The starting design was a 94-residue minibinder that lay with its first and third helices against a copper chaperone from Chloroflexota, possibly one domain of a larger protein. All structures and binding effects described here were computed from modelled interfaces, and none was measured.

Target sequence: MSEKRYMVPNISCGHCVATIEREVGAVAGVERVTADAESRWVTVACENESCFAEVERVLREIGYPPES

Starting binder sequence: SRRRAELERRRREALARFASYADQAMQALKRGDRELAREYMRQAIDVVAGAAGDPQLMRILLRHLAVPGEDFEDDGEIQEAIRRVLIEAYLHQQ

Predicted structure:
């Protein structure tokens, strides 16, 4: 299991959290996703390293680009 | 470019407005205040309607709209409003 944290400045409220968790949680290989509106961190746990490229693509597609 | 940065700013602001209305609609539903929830949901849908000239923003907002839209599955007025913006989005992609 591999874990990565993303700073996502566009998170502002519970709806943002719900959308991120729904969309990122649906990516193959994602075991856990937690988004926090106060800290603006998104933490993603995957079976292995192969999921993170798709997670990052999904975050951008839903309007929540992570900081590089 | 300046134009690209301005467009990105407008998109961030529109998404933030949508998210605020959607969150307030969900909070109102949790309190049992269905009329207030419907008012906020209508405002959220209006943000989506306002994105008709921006296909990228529309695609983003439609993915977001699905989240609160599930909570209003039994609301015929809200479902008709959602259907209308979905049709508008489809026509602009043609």
């Amino acid at each position: 299991m591999s874990e990565k944290r993303y700073m996502v400045p566009n998170i502002s409220c519970g709806h943002c959290v719900a959308t991120i968790e729904r969309e990122v949680g649906a990516v193959a290989g994602v075991e856990r996703v937690t988004a926090d509106a106060e800290s603006r961190w998104v933490t993603v746990a995957c079976e292995n390293e192969s999921c993170f490229a798709e997670v990052e693509r999904v975050l951008r597609e839903i309007g929540y680009p992570p900081e590089s | 470019s300046r134009r690209r940065a301005e467009l990105e700013r407008r998109r961030r602001e529109a998404l933030a407005r949508f998210a605020s209305y959607a969150d307030q609609a969900m909070q109102a539903l949790k309190r049992g205040d269905r009329e207030l929830a419907r008012e906020y949901m209508r405002q959220a849908i209006d943000v989506v309607a306002g994105a008709a000239g921006d296909p990228q923003l529309m695609r983003i907002l439609l993915r977001h709209l699905a989240v609160p839209g599930e909570d209003f599955e039994d609301d015929g007025e809200i479902q008709e409003a959602i259907r209308r913006v979905l049709i508008e989005a489809y026509l602009h992609q043609q």

On the binder's first helix, Phe18, Ala19 and Ala22 surrounded target His15, while Asp23 touched target Cys13 and hydrogen-bonded to the His15 backbone. Binder Arg12 met target Asn10, and binder Leu15 lay against target Gly63 and Tyr64. On the third helix, Ile60, His64 and Val67 covered a target surface running from His15 and Thr19 to Ile62, Gly63 and Tyr64. Binder Arg63 formed salt bridges with target Glu23 and Glu61, and binder Glu70 formed one with target Arg22.

Each step mutated the current lead, initially the starting design, and was compared with it. Mutations carried forward only when a variant became the new lead.

With valine in place of binder Asp23, predicted binding dropped sharply. The variant had no reliable docked position. Valine cannot reproduce the aspartate's hydrogen bond to the backbone of target His15, which may have helped anchor the binder.

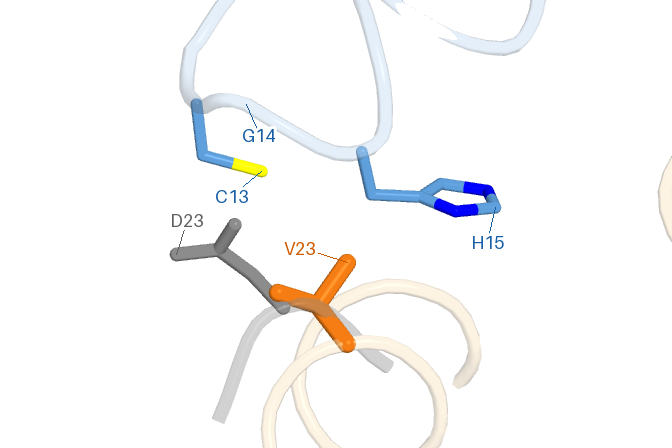
Valine in place of Asp23, overlaid on the earlier pose near target Cys13, Gly14 and His15, with the old side chain gray, the new one orange and target residues blue. Only one of the repeated predictions is pictured each time, with dashes for its possible hydrogen bonds; only those that persist from model to model count as bonds in the text.

With methionine in place of Phe18, valine in place of Ile60 and lysine in place of Glu70, the design was predicted to be a far inferior binder. Position 18 lost target His15, the shorter Val60 kept target Ile62 but not Gly63, and the charge reversal ended the salt bridge to target Arg22. Binder Arg12 and Leu15 also came away. No single mutation could be blamed.

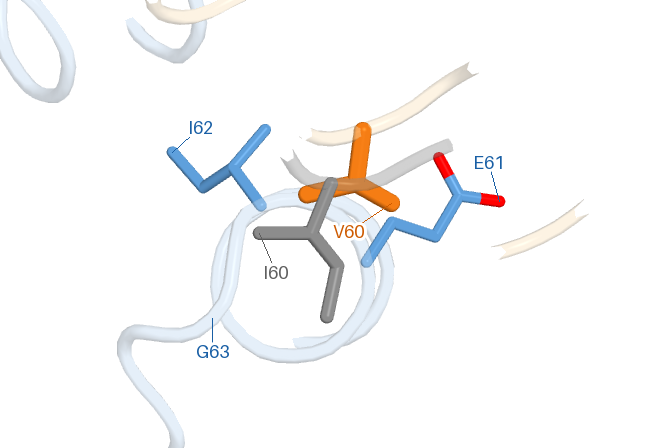
Valine in place of Ile60, with target Glu61, Ile62 and Gly63.

Methionine in place of Leu15, serine in place of Asp23 and lysine in place of Arg63 were together highly unfavorable for modelled binding. No dependable pose emerged. The mutations altered a packing contact, a backbone hydrogen bond and the salt bridges to target Glu23 and Glu61 all at once.

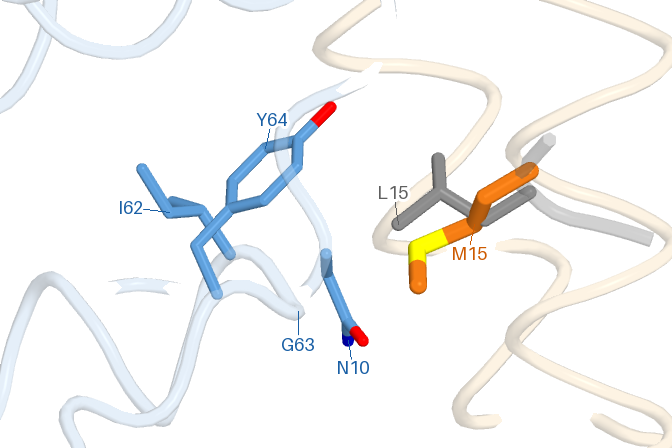
Methionine in place of Leu15, with target Asn10, Ile62, Gly63 and Tyr64.

According to the prediction, a variant with glutamine in place of Leu15, valine in place of Ala19 and glutamate in place of Asp23 bound far worse than the current lead. Val19 still touched target His15, and Glu23 hydrogen-bonded to the backbone of target Gly14 and His15. However, Gln15 traded packing on target Gly63 and Tyr64 for a bond to the Gly63 backbone, and binder Arg12 and Ile60 lost their contacts. The new hydrogen bonds apparently did not repay the lost packing.

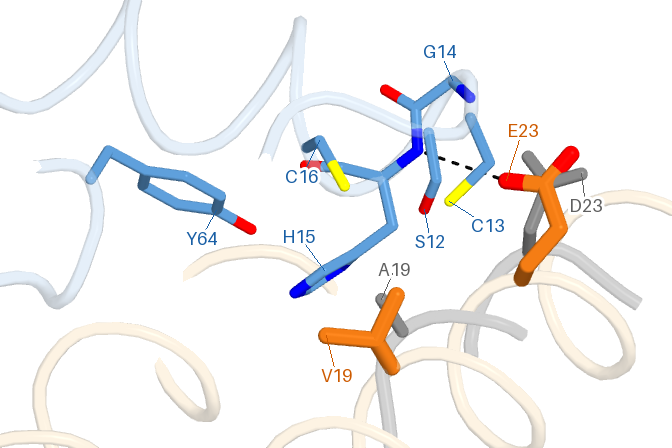
Glutamate in place of Asp23 and valine in place of Ala19, with target Cys13, Gly14, His15 and Tyr64.

With isoleucine in place of Ala66, the binder's computed hold stayed about the same, and the lead was unchanged. The larger side chain rested against target Arg22, which alanine had only grazed. Binder Val67 meanwhile lost target His15 and Thr19, perhaps cancelling the gain.

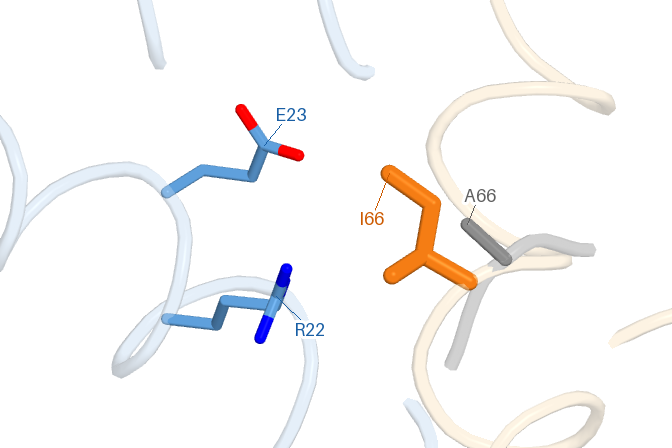
Isoleucine in place of Ala66, with target Arg22 and Glu23.

Tyrosine in place of Leu15 left the design a much weaker predicted binder. It found no convincing placement. Leucine had fitted against target Gly63 and Tyr64, where a rigid ring with a polar tip was probably hard to accommodate.

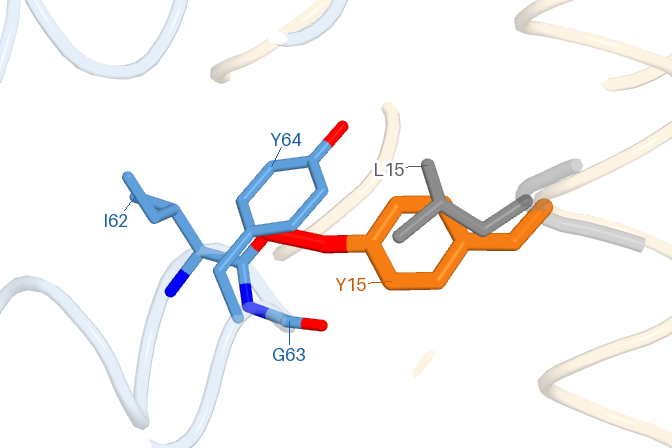
Tyrosine in place of Leu15, with target Ile62, Gly63 and Tyr64.

Given methionine in place of Leu15, methionine in place of Pro68 and leucine in place of Glu70, modelled binding fell steeply. The pose was uncertain. Proline had only brushed target His15, but leucine could not replace glutamate's pairing with target Arg22. The mutations' separate effects remained unknown.

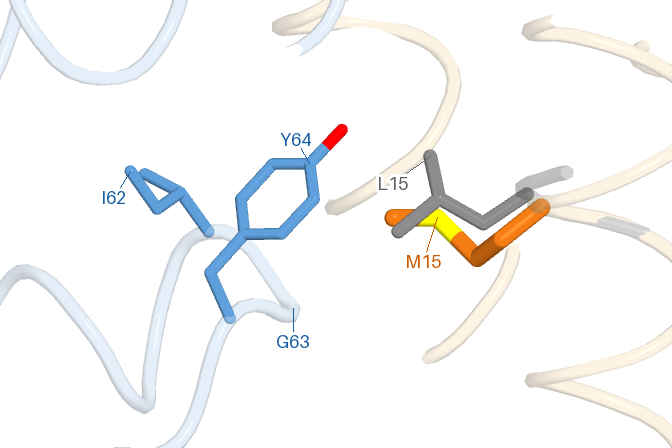
Methionine in place of Leu15, with target Ile62, Gly63 and Tyr64.

With leucine in place of Ala19, the design was expected to be a far poorer binder. It did not dock reliably. Alanine's methyl group had sat against target His15, and the space there was likely too tight for leucine.

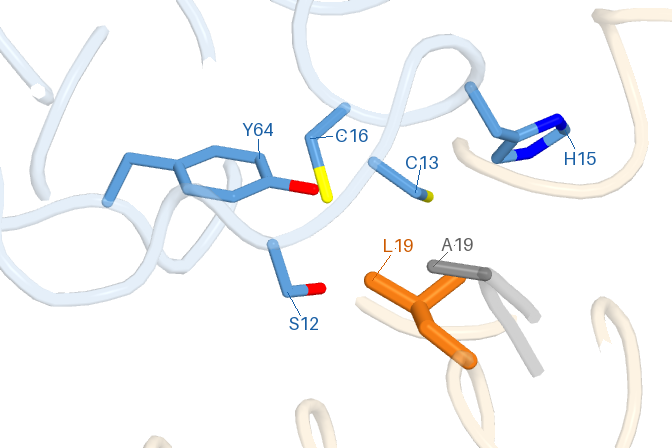
Leucine in place of Ala19, with target Cys13, His15, Cys16 and Tyr64.

Tryptophan in place of Glu70 was strongly unfavorable for predicted binding. The salt bridge to target Arg22 vanished, and the ring found no lasting partner. Binder His64 also rearranged its contacts with target His15. Bulk seemed a poor substitute for negative charge.

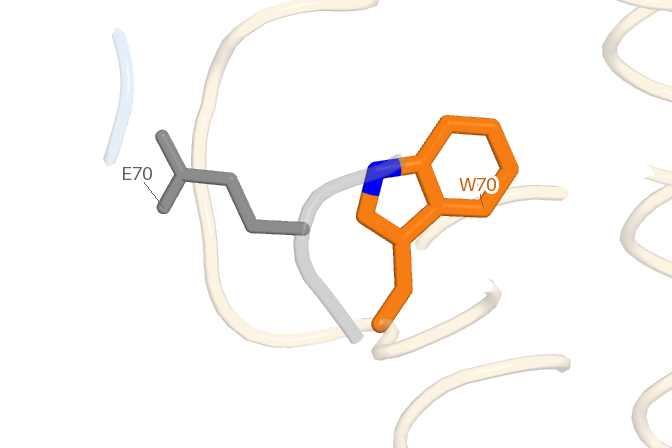
Tryptophan in place of Glu70, with the old binder overlaid on the new pose and no target residue near enough to draw.

In the prediction, the variant with tyrosine in place of Phe18 bound much worse than the current lead. The ring still lay on target His15, but binder Ala19 lost that residue and binder Glu70 lost its salt bridge. The added hydroxyl may have shifted the binder's seating.

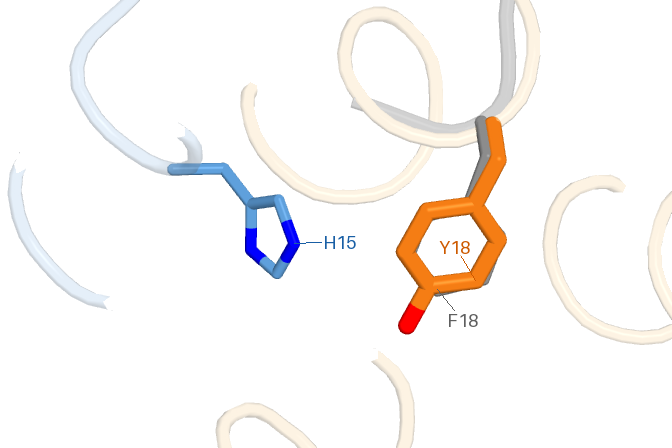
Tyrosine in place of Phe18, with target His15.

With isoleucine in place of Glu70, the modelled hold loosened greatly. Isoleucine made no stable contact. The backbone at binder Arg63 and Ala66 picked up hydrogen bonds to target Arg22, but binder Ala19 lost target His15 and binder Asp23 lost its backbone bond there. The salt bridge had probably helped orient the whole interface.

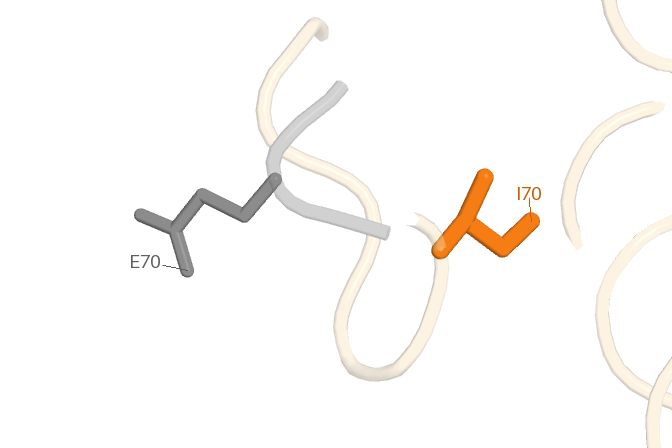
Isoleucine in place of Glu70, with the old binder overlaid on the new pose and no target residue near enough to draw.

Leucine in place of Ile60, glutamate in place of Leu62 and glutamine in place of His92 left a far weaker binder in the model. No trustworthy pose was found. Only Ile60 had consistently touched the target, at Ile62 and Gly63, and the contacts did not explain so large a loss.

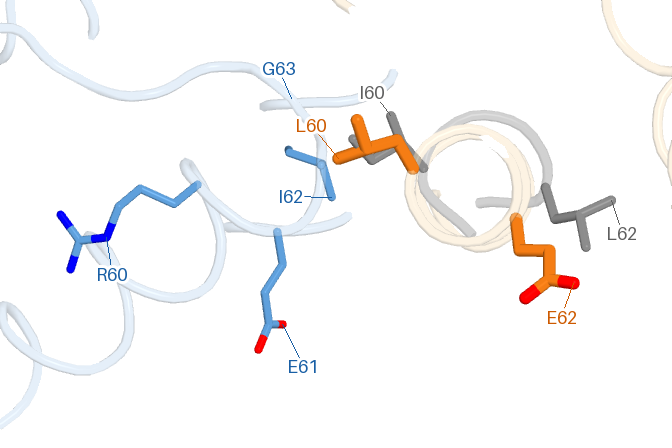
Leucine in place of Ile60 and glutamate in place of Leu62, overlaid on the earlier pose near target Glu61, Ile62 and Gly63.

Given arginine in place of Phe18, computed binding dropped heavily. The complex had no well-defined arrangement. A flexible, charged side chain was presumably a poor replacement for the nonpolar ring against target His15.

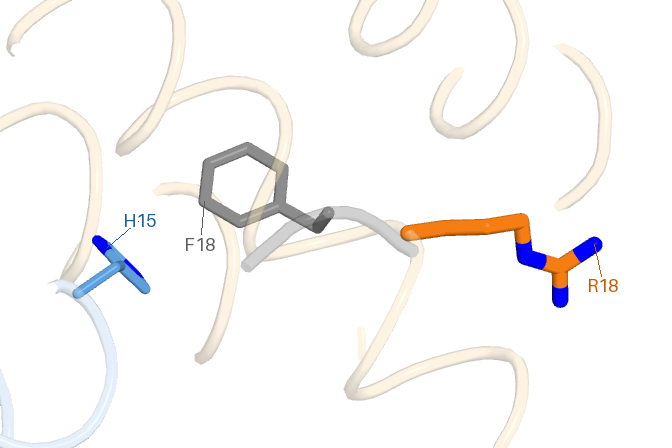
Arginine in place of Phe18, overlaid on the earlier pose near target His15.

With asparagine in place of His64, the design was predicted to be a superior binder, and it became the current lead. Asparagine kept the hydrogen bonds to target His15 and the target Ile62 backbone, and hydrogen-bonded to target Tyr64, which histidine had only rested against. Its packing on target Thr19 was gone, as was binder Val67's on target His15. A compact amide, able to donate and accept hydrogen bonds, seemed to suit this polar site better.

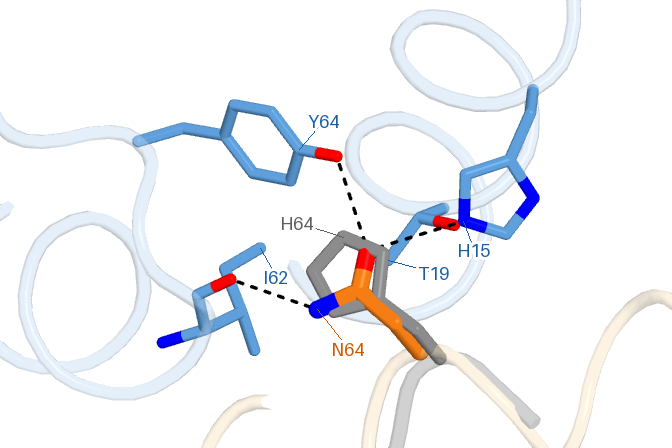
Asparagine in place of His64, with target His15, Thr19, Ile62 and Tyr64.

Methionine in place of Ile60 was roughly neutral for predicted binding and was not kept at this step. It covered target Ile62 and Gly63 as isoleucine had, suggesting that either hydrophobic shape would serve.

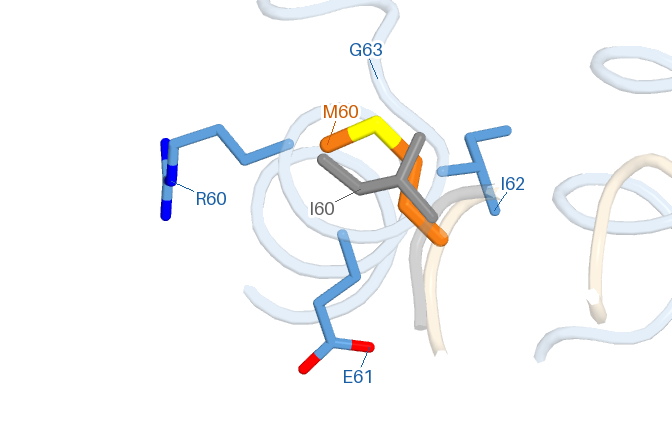
Methionine in place of Ile60, with target Arg60, Glu61, Ile62 and Gly63.

According to the prediction, a variant with arginine in place of Leu29, methionine in place of Ile60 and alanine in place of Pro68 bound better than the current lead, and it took over. Position 29 stayed off the interface, and Met60 retained target Ile62 and Gly63. Ala68 only grazed target His15, which proline had contacted in the preceding lead, while binder Val67 gained target Arg22. Removing proline may have relaxed the helix. Since Met60 alone had been neutral, the gain probably involved Arg29, Ala68 or the combination.

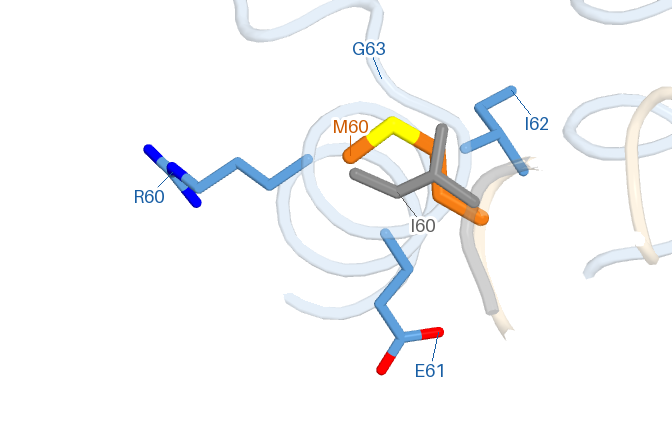
Methionine in place of Ile60 within the combined variant, with target Arg60, Glu61, Ile62 and Gly63.

With tyrosine in place of Arg12, histidine in place of Phe18 and valine in place of Ala68, the expected hold loosened drastically. The binder had no credible docking. The mutations disturbed the residue facing target Asn10 and two beside target His15, so the cause could not be isolated.

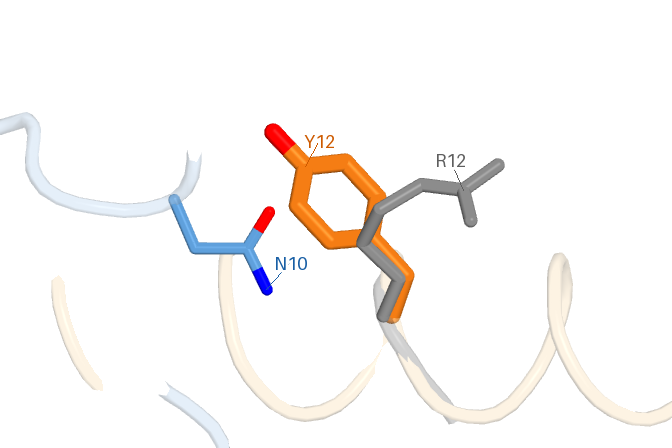
Tyrosine in place of Arg12, overlaid on the earlier pose near target Asn10.

Aspartate in place of Ala19, leucine in place of Met60 and histidine in place of Asn64 left a much weaker predicted binder. Asp19 kept target His15, reached target Cys16 and hydrogen-bonded to target Tyr64. His64, however, gave up asparagine's bond to that tyrosine, Leu60 lost target Gly63, and binder Arg12 came off target Asn10. Placing a charge in the tight space at position 19 may have added to the cost.

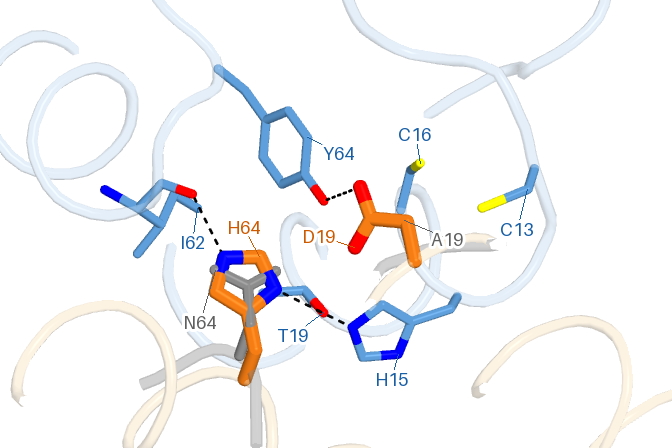
Histidine in place of Asn64 and aspartate in place of Ala19, with target His15, Cys16, Thr19, Ile62 and Tyr64.

Given glycine in place of Ala19, modelled binding dropped. Glycine only skimmed target Cys13 and His15, and a new hydrogen bond from binder Asn64 to target Thr19 did not compensate. Losing the methyl group probably left a gap and made the helix more flexible.

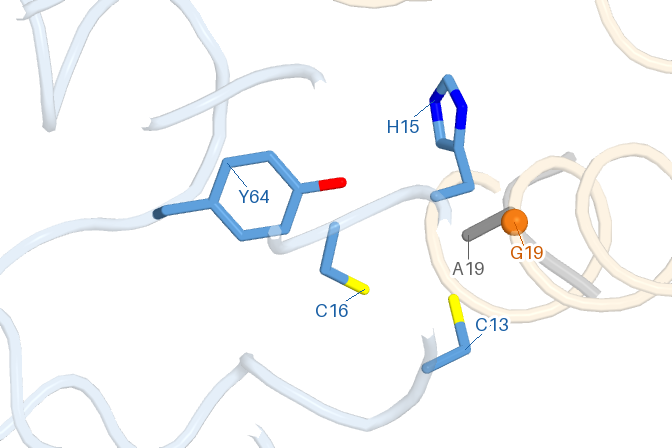
Glycine in place of Ala19, with target Cys13, His15, Cys16 and Tyr64.

The best design overall carried Arg29, Met60, Asn64 and Ala68. It was predicted to bind far better than the starting design, with a confidently modelled interface.

Final binder sequence: SRRRAELERRRREALARFASYADQAMQARKRGDRELAREYMRQAIDVVAGAAGDPQLMRMLLRNLAVAGEDFEDDGEIQEAIRRVLIEAYLHQQ

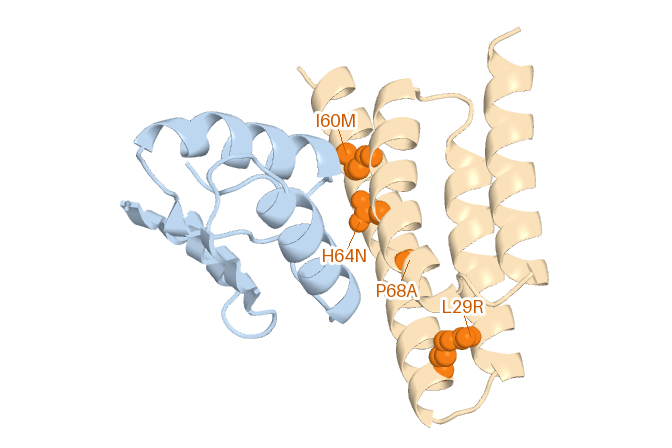
The whole final complex, with the target pale blue, the binder pale orange and the side chains that differ from the start as orange spheres.

The predictions favored a close fit around target His15, with phenylalanine at binder position 18, alanine at 19, and Asp23 bonding to the backbone of target Gly14 and His15. Around target Ile62, Gly63 and Tyr64, they favored leucine at binder position 15, isoleucine or methionine at 60, and asparagine's hydrogen bonds at 64. The best design also kept opposite charges paired, binder Glu70 with target Arg22 and binder Arg63 with target Glu23 and Glu61, although Arg63 was never changed alone. Arg29 and Ala68 were supported only as part of a combination. The predictions argued against tyrosine at binder position 15, tyrosine or arginine at 18, leucine or glycine at 19, and hydrophobic replacements for the acids at 23 and 70.